# An antibody Fv against a helix-turn-helix DNA binding domain protein

The target is a helix-turn-helix DNA binding domain protein, or possibly one domain of it. The site is a largely helical surface where hydrophobic side chains lie among polar and acidic ones.

Target sequence: MSDTARHPSTQHLLDLFEYEHLPEPLQAVSMPFSTLAHALADQLGDGVEMTVGLRKLLESKDAMVRHAVIQRRARGASE

Starting Fv: VH: EVQLVESGGGLVQPGGSLRLSCAASGFTLRKYYIHWVRQAPGKGLEWVAVVSRLLNQINYADSVKGRFTISADTSKNTAYLQMNSLRAEDTAVYYCSRHLGGSRPAFDYWGQGTLVTVSS VL: DIQMTQSPSSLSASVGDRVTITCRASQDGISFYAWYQQKPGKAPKLLIYSATRLQSGVPSRFSGSRSGTDFTLTISSLQPEDFATYYCQQLDVFLGIATFGQGTKVEIK

Predicted starting complex, target first:
Amino acid sequence: MSDTARHPSTQHLLDLFEYEHLPEPLQAVSMPFSTLAHALADQLGDGVEMTVGLRKLLESKDAMVRHAVIQRRARGASE
Amino acid sequence: EVQLVESGGGLVQPGGSLRLSCAASGFTLRKYYIHWVRQAPGKGLEWVAVVSRLLNQINYADSVKGRFTISADTSKNTAYLQMNSLRAEDTAVYYCSRHLGGSRPAFDYWGQGTLVTVSS
Amino acid sequence: DIQMTQSPSSLSASVGDRVTITCRASQDGISFYAWYQQKPGKAPKLLIYSATRLQSGVPSRFSGSRSGTDFTLTISSLQPEDFATYYCQQLDVFLGIATFGQGTKVEIK
Repeated sequence: MSDTARHPSTQHLLDLFEYEHLPEPLQAVSMPFSTLAHALADQLGDGVEMTVGLRKLLESKDAMVRHAVIQRRARGASE
Repeated sequence: EVQLVESGGGLVQPGGSLRLSCAASGFTLRKYYIHWVRQAPGKGLEWVAVVSRLLNQINYADSVKGRFTISADTSKNTAYLQMNSLRAEDTAVYYCSRHLGGSRPAFDYWGQGTLVTVSS
Repeated sequence: DIQMTQSPSSLSASVGDRVTITCRASQDGISFYAWYQQKPGKAPKLLIYSATRLQSGVPSRFSGSRSGTDFTLTISSLQPEDFATYYCQQLDVFLGIATFGQGTKVEIK
């Protein structure tokens, strides 16, 4: 069936982009990564390089979210 | 229960103005993209505008740029469409709808629509 | 802007028929694609999102497929409640701009 076509390893990585559990300022940082990941998976389909690409994109997302957390902690200390 | 309720439609003369409202309930409007989509009598769907308060992003269809302004008041959980310089071709049922970014980028809930008639 | 060209504009079919509706995007691009059903006097209802994924609560006789810029909605065995107008949609990943196809009216033969 076309609606179940994704390889489990691709779907597992896409699930790691979920962002709704984050505080709203961090959702604003994380959500574009989730959107791009899903759009690329839809366009390009499964494959070894898709898995590699999604892993690297996830690492980028994690780094940007950590950066935002560090910035918020610095501002929270002054407030 | 998720709901979107449009209001503010009516009869207006060409060159006139109307303000449409889209009252959201059952979800936090700030977390979603909110869209206006219109449908002229007997015609298909035409996308009009989008706002995201999460990303502070707004876009318009070319047919309405400069005349329509979309906005959202998160404290009232309501989106608006200010329509100025109305023309006969703006006559349509106006729907509001939403999508969440990420894994669900489609319009999953729609309001019932509000009719705007632009006529002499 | 991406244009979505939908065909046919209308079709007649009998209960039990397999119905196929197509859309073509004017360009390749990174976008999301969806299909909607609309009955007279009602708001559209989401059927398929991300080109191929079935929305919750939608019967499994509906399916979506994609080949490059060509998108297909299939109803495997048409039911009486499926007589409606169907629209495809493109949604831009970055801008959030949407474009609808012109619609396909599915009528009872």

All structures and outcomes here are computed predictions, not laboratory measurements. Numbering is sequential along each chain. Binder residues are marked VH or VL, and unmarked residues belong to the target.

## The helical face around Met31 and Thr35

The first design combines VH G101M, VH G102H and VL D28S. VH Gly101 grazes Tyr19, Met31 and Thr35, the VH Gly102 backbone hydrogen-bonds to Thr35, and VL Asp28 brushes Gln43. Under these swaps, predicted affinity goes down. VH Met101 meets Met31 and VH His102 meets Tyr19 and Ser34, but the Thr35 bond disappears, a loss the added packing may not repay.

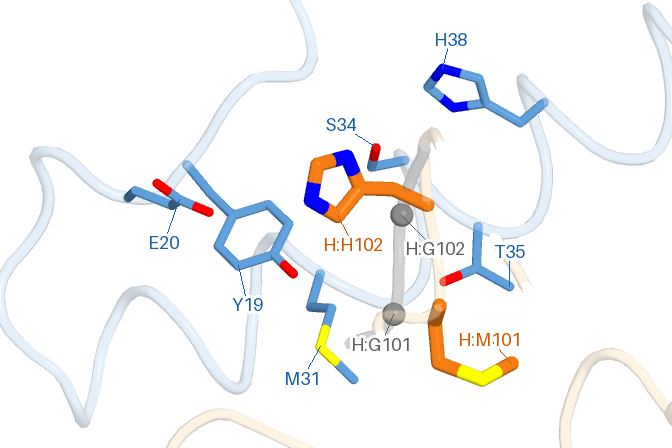
VH G101M and G102H near Tyr19, Met31, Ser34 and Thr35, with old side chains gray, new ones orange and target residues blue. The close-ups each come from a single predicted structure, whose polar contacts are dashed; only those that persist from model to model count as bonds in the text.

VH Y33A removes a CDR-H1 ring that rests on Met31. With the running best as the baseline, it lowers predicted affinity. The alanine makes no lasting contact, and VH Leu55 loses Ala28, suggesting that the ring both covers Met31 and supports neighboring packing.

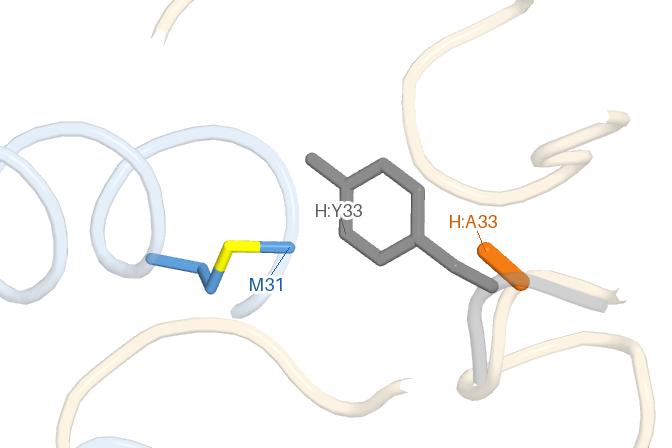
VH Y33A beside Met31.

VH G101Y comes with VL S50H and VL V93T. The glycine skims Tyr19, Met31 and Thr35, VL Ser50 hydrogen-bonds to Asp42, and VL Val93 grazes Thr35 and Ala39. This variant, set against the running best, is a much weaker predicted binder. It cannot be placed reliably on the target, so crowding by the larger rings is only a conjecture.

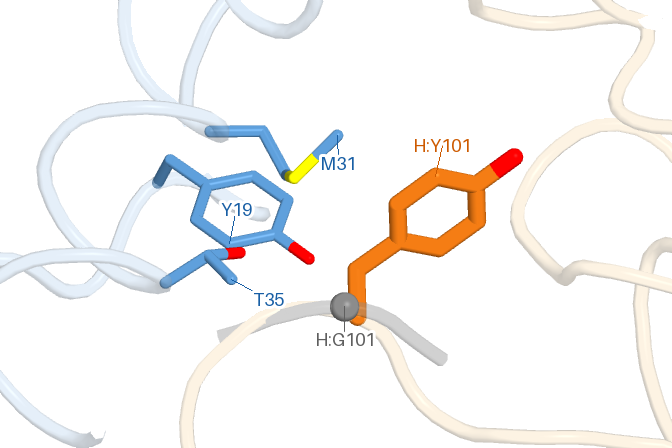
VH G101Y with Tyr19, Met31 and Thr35.

The next design carries VH G102L, VH S103R and VL F32Y. VH Gly102 bonds to Thr35, VH Ser103 lies against His38, and VL Phe32 covers Thr35, His38 and Ala39. The predicted effect is strongly affinity-reducing. No dependable binding mode emerges. Each swap adds bulk, which this closely fitted region may not accommodate.

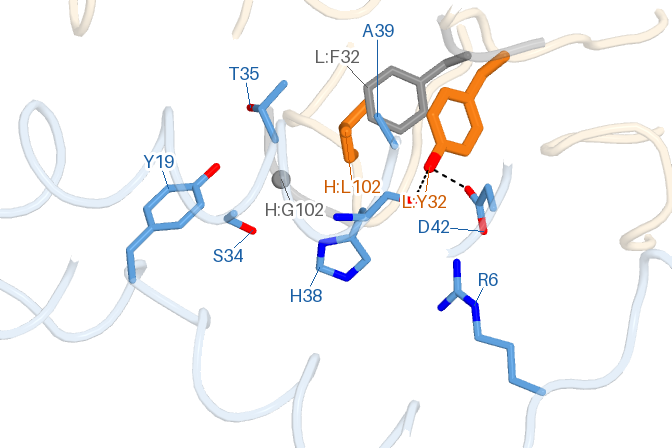
VL F32Y and VH G102L near Tyr19, Thr35, His38 and Ala39.

VH L54V shortens a CDR-H2 side chain lying against Gln27 and Ala28. Under this swap, modelled affinity falls. The valine touches Ala28 and Met31 but misses Gln27, and VH Leu55 loses Ala28, although VL Phe94 gains Leu36. Leucine's longer reach probably fits this stretch better.

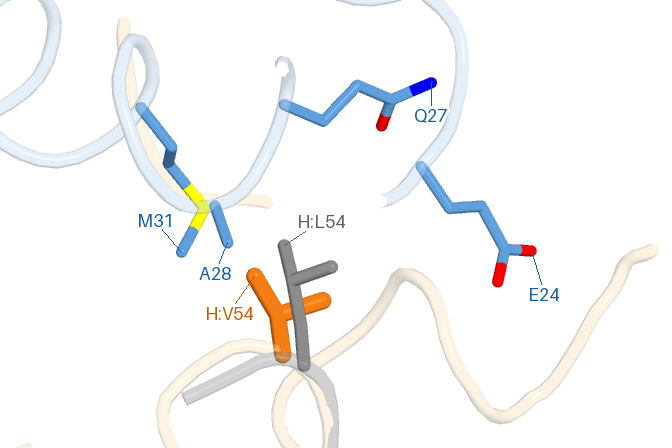
VH L54V with Glu24, Gln27, Ala28 and Met31.

VH K31E, VL I30R and VL F32K all alter charge. VH Lys31 brushes Glu24 and Gln27, VL Ile30 covers Ala39, Leu40 and Gln43, and VL Phe32 covers Thr35, His38 and Ala39. Relative to the running best, the swaps sharply lower predicted affinity. The Fv's placement becomes uncertain. Plausible causes are the burial of charges on a largely nonpolar patch and repulsion from Glu24.

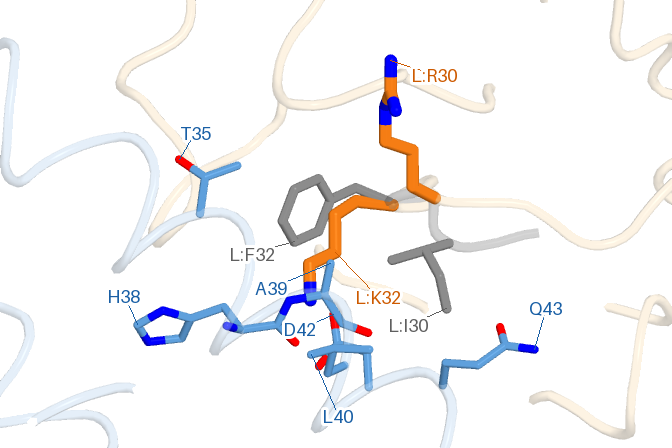
VL F32K and I30R, overlaid on the earlier design's pose, near Thr35, His38, Ala39, Leu40 and Gln43.

## The Glu20 loop and the Gln43 edge

VH L100R replaces a CDR-H3 leucine in faint contact with Tyr19 and Glu20. The swap is predicted to be affinity-enhancing. The arginine forms a salt bridge with Glu20, and VL Phe94 picks up Leu36. A long cationic side chain likely suits this acidic loop better than a hydrophobic one. This design becomes the running best.

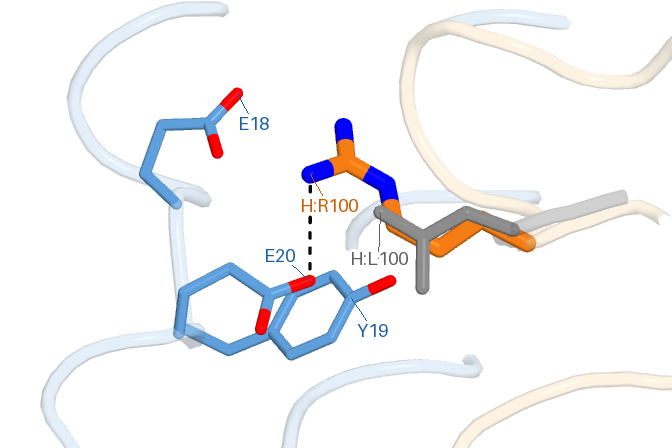
VH L100R with Glu18, Tyr19 and Glu20.

VL S31G removes a CDR-L1 side chain that has no persistent target contact. Under this swap, computed affinity holds about steady. The glycine is likewise unengaged, while VL Ile30 and VL Arg66 lose their contacts with Gln43, suggesting that these contribute little. The swap is not kept.

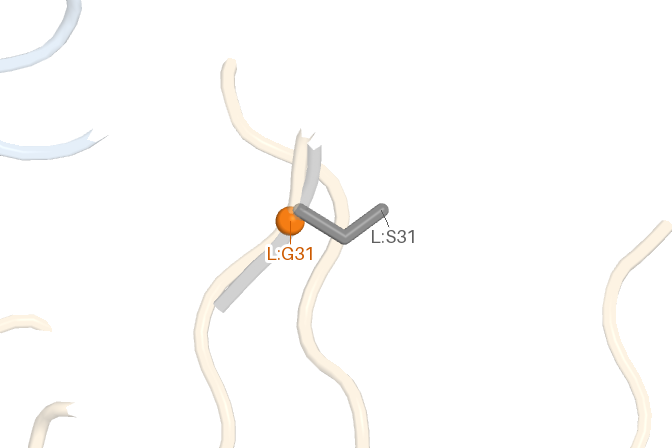
VL S31G, with no target residue near enough to draw.

VH N56D, VL I30L and VL D92N come together. Of the old residues, only VL Ile30 consistently engages the target, at Ala39, Leu40 and Gln43. With the running best as the baseline, the set raises predicted affinity. VL Leu30 keeps Ala39 and Leu40, the other two positions stay unengaged, and VL Arg66 loses its Gln43 bond. These contacts do not explain the gain. All three swaps are carried forward.

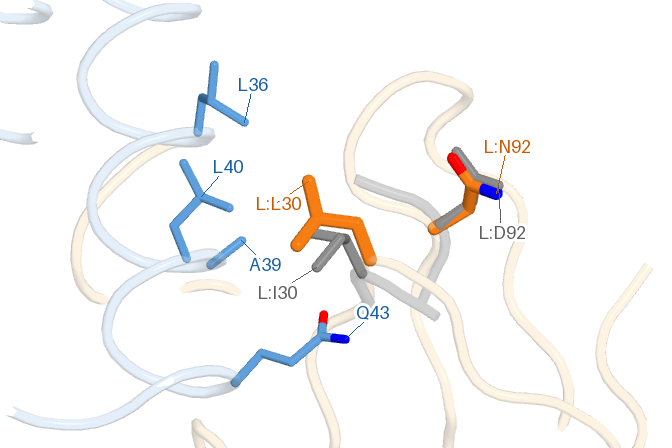
VL I30L and D92N near Leu36, Ala39, Leu40 and Gln43.

The next design makes VH D56G, VH R100Y and VL T52S. VH Asp56 has no regular partner, VH Arg100 engages Tyr19, Glu20 and Gln27, and VL Thr52 rests on Thr4. Set against the running best, it is a weaker predicted binder. VL Ser52 retains Thr4 and VH Tyr100 lies against Tyr19 and Glu20, but the salt bridge and Gln27 hydrogen bond vanish. So do the backbone bonds from VH Gly101 to Tyr19 and VH Gly102 to Thr35, hinting that the arginine helps position CDR-H3.

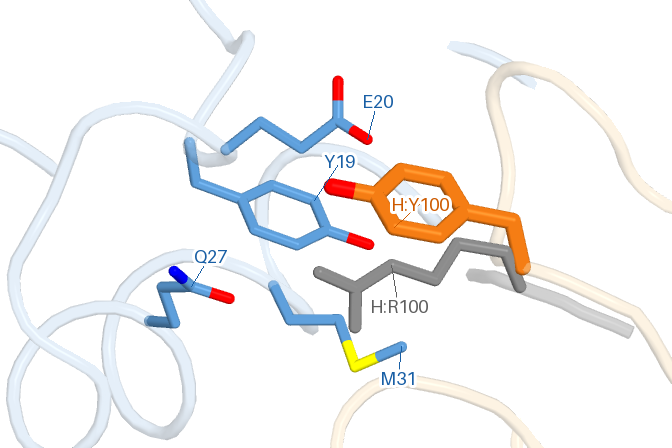
VH R100Y with Tyr19, Glu20, Gln27 and Met31.

## The VH contacts over Met31

VH Y33I, VH L55M and VL T52H alter three loops. VH Tyr33 touches Met31, VH Leu55 touches Ala28 and Met31, and VL Thr52 touches Thr4. The combination is computed to be strongly affinity-reducing. VH Met55 adds Pro32 and VL His52 hydrogen-bonds to the Asp3 backbone, yet VH Ile33 loses Met31. That loss echoes the alanine swap and may contribute, though it is not isolated here.

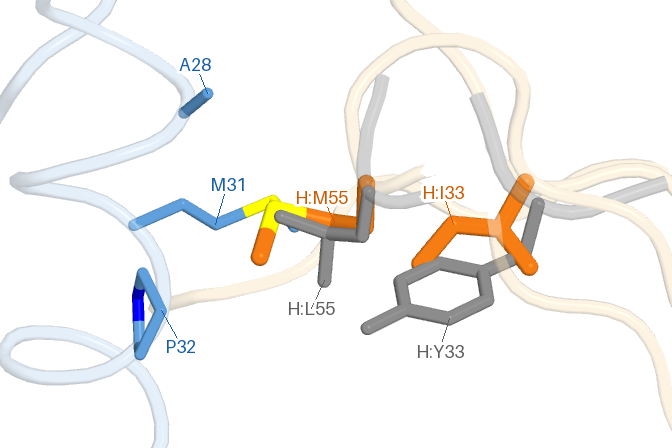
VH L55M and Y33I with Ala28, Met31 and Pro32.

VH Y33F removes the hydroxyl from the ring on Met31, while VH P105N and VH A106Y replace residues without stable target contacts. Under these swaps, predicted affinity goes up. VH Phe33 keeps Met31, VH Asn105 grazes Thr35, VH Tyr106 stays unengaged, and VH Arg104 gains a salt bridge to Glu20. A reshaped CDR-H3 may be responsible, but no single swap can be credited. All three enter the running best.

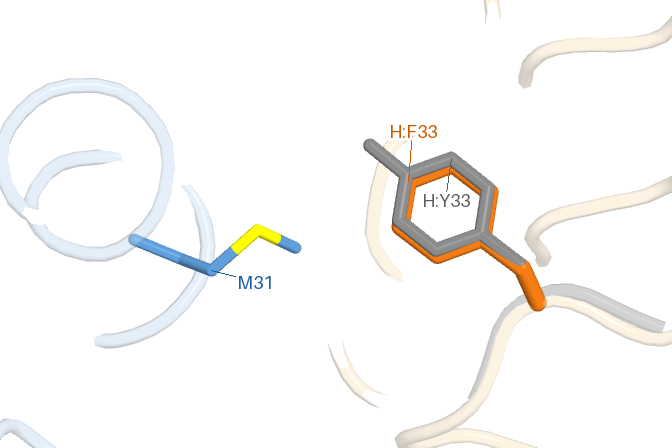
VH Y33F beside Met31.

## CDR-H3 and the flanks of the site

VH G101S adds a small side chain where the backbone hydrogen-bonds to Tyr19. Compared with the running best, it lowers expected affinity. The serine meets Met31 and bonds to Thr35, but the Tyr19 bond is gone and VH Phe33 loses Met31. Even a small side chain seems to disrupt this spot, consistent with the earlier designs containing methionine or tyrosine here.

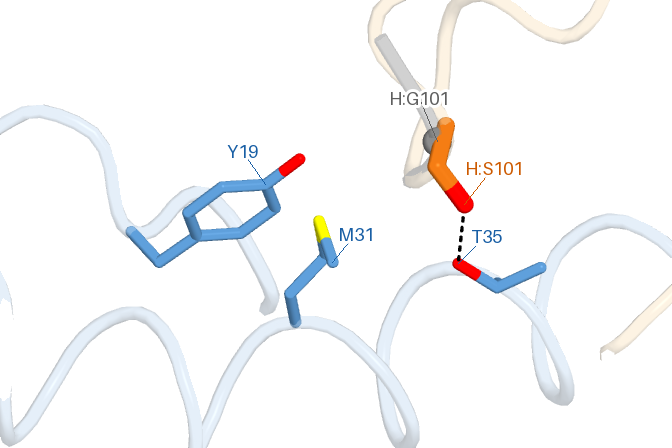
VH G101S with Tyr19, Met31 and Thr35.

Another design joins VH L54Y, VH R104T and VL V93K. VH Leu54 spans Glu24, Gln27, Ala28 and Met31, VH Arg104 pairs with Glu20, and VL Val93 contacts Ala39. This variant is predicted to bind far more weakly than the running best. VH Tyr54 keeps only Gln27 and Ala28, VH Thr104 disengages, and VH Gly101 loses its Tyr19 bond. These losses apparently outweigh a new VH Lys31 salt bridge to Glu20 and the reach of VL Lys93 to Leu36.

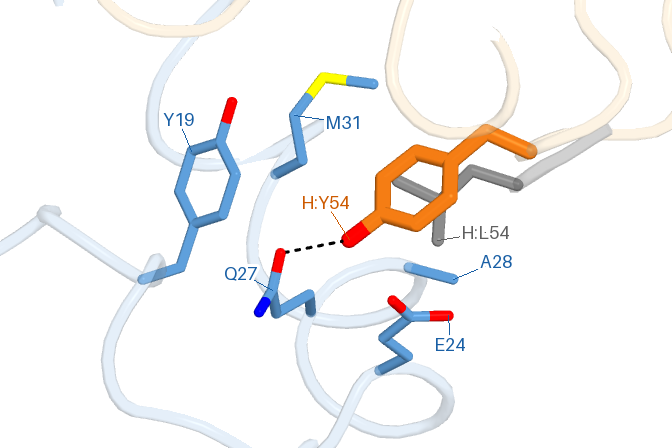
VH L54Y near Glu24, Gln27, Ala28 and Met31.

VL D28N neutralizes an aspartate that hydrogen-bonds to Gln43. The modelled effect is roughly affinity-neutral. The asparagine only brushes Gln43, again suggesting that this edge matters little. The running best keeps aspartate.

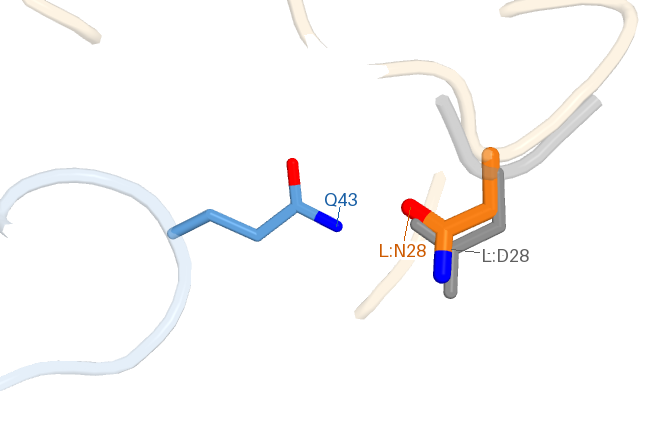
VL D28N beside Gln43.

VH G102D, VH S103D and VH N105S all fall in CDR-H3. The glycine backbone bonds to Thr35, the serine bonds to Glu18 and rests on His38, and the asparagine skims Thr35. Under these swaps, computed affinity drops. VH Asp102 keeps the Thr35 bond and adds Tyr19 and Ser34, while VH Asp103 keeps His38 but loses Glu18. Elsewhere, VH Gly101 loses Tyr19, VH Leu54 loses Gln27 and VL Phe94 loses Leu36. Negative charge near Glu18 and Glu20 may unsettle the interface.

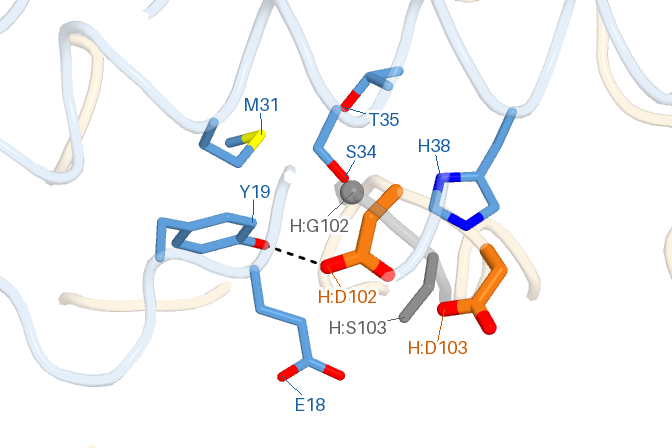
VH G102D and S103D near Glu18, Tyr19, Ser34, Thr35 and His38.

## The interface as a whole

The best design carries VH Y33F, N56D, L100R, P105N and A106Y with VL I30L and D92N. Its predicted binding is far better than that of the starting Fv, and its interface is modelled with confidence.

Final Fv: VH: EVQLVESGGGLVQPGGSLRLSCAASGFTLRKYFIHWVRQAPGKGLEWVAVVSRLLDQINYADSVKGRFTISADTSKNTAYLQMNSLRAEDTAVYYCSRHRGGSRNYFDYWGQGTLVTVSS VL: DIQMTQSPSSLSASVGDRVTITCRASQDGLSFYAWYQQKPGKAPKLLIYSATRLQSGVPSRFSGSRSGTDFTLTISSLQPEDFATYYCQQLNVFLGIATFGQGTKVEIK

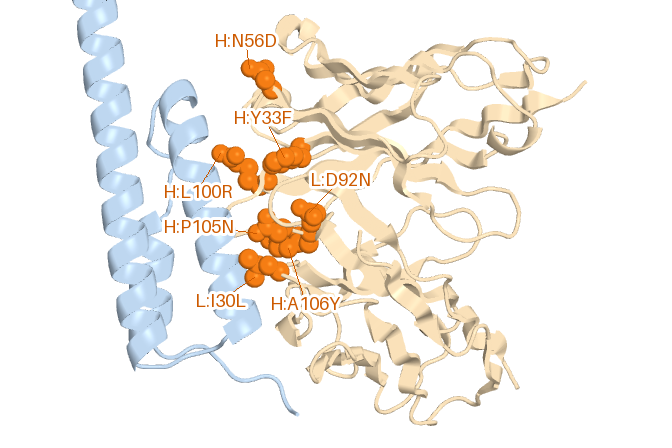
The final complex, with the target pale blue, the binder pale orange and side chains that differ from the start as orange spheres.

The predictions favor hydrophobic cover along the helical face: an aromatic ring at VH 33 on Met31, leucines at VH 54 and 55 around Ala28, and an aliphatic VL 30 with VL Phe32 around Ala39. At the acidic loop they favor arginines at VH 100 and 104, paired with Glu20. Glycines at VH 101 and 102 supply backbone bonds to Tyr19 and Thr35, and VH Ser103 bonds to Glu18. Single swaps support the preferences at VH 33, 54, 100 and 101, while the others rest on combined swaps and modelled contacts.

The predictions disfavor removing the VH 33 ring, shortening VH Leu54 or adding a side chain at VH 101. Less certainly, they disfavor bulky or acidic residues at VH 102 and 103, and positive charge at VL 30 and 32. Contacts with Gln43 appear dispensable, and new contacts seldom seem to help when they displace those at Met31, Glu20 or the CDR-H3 backbone.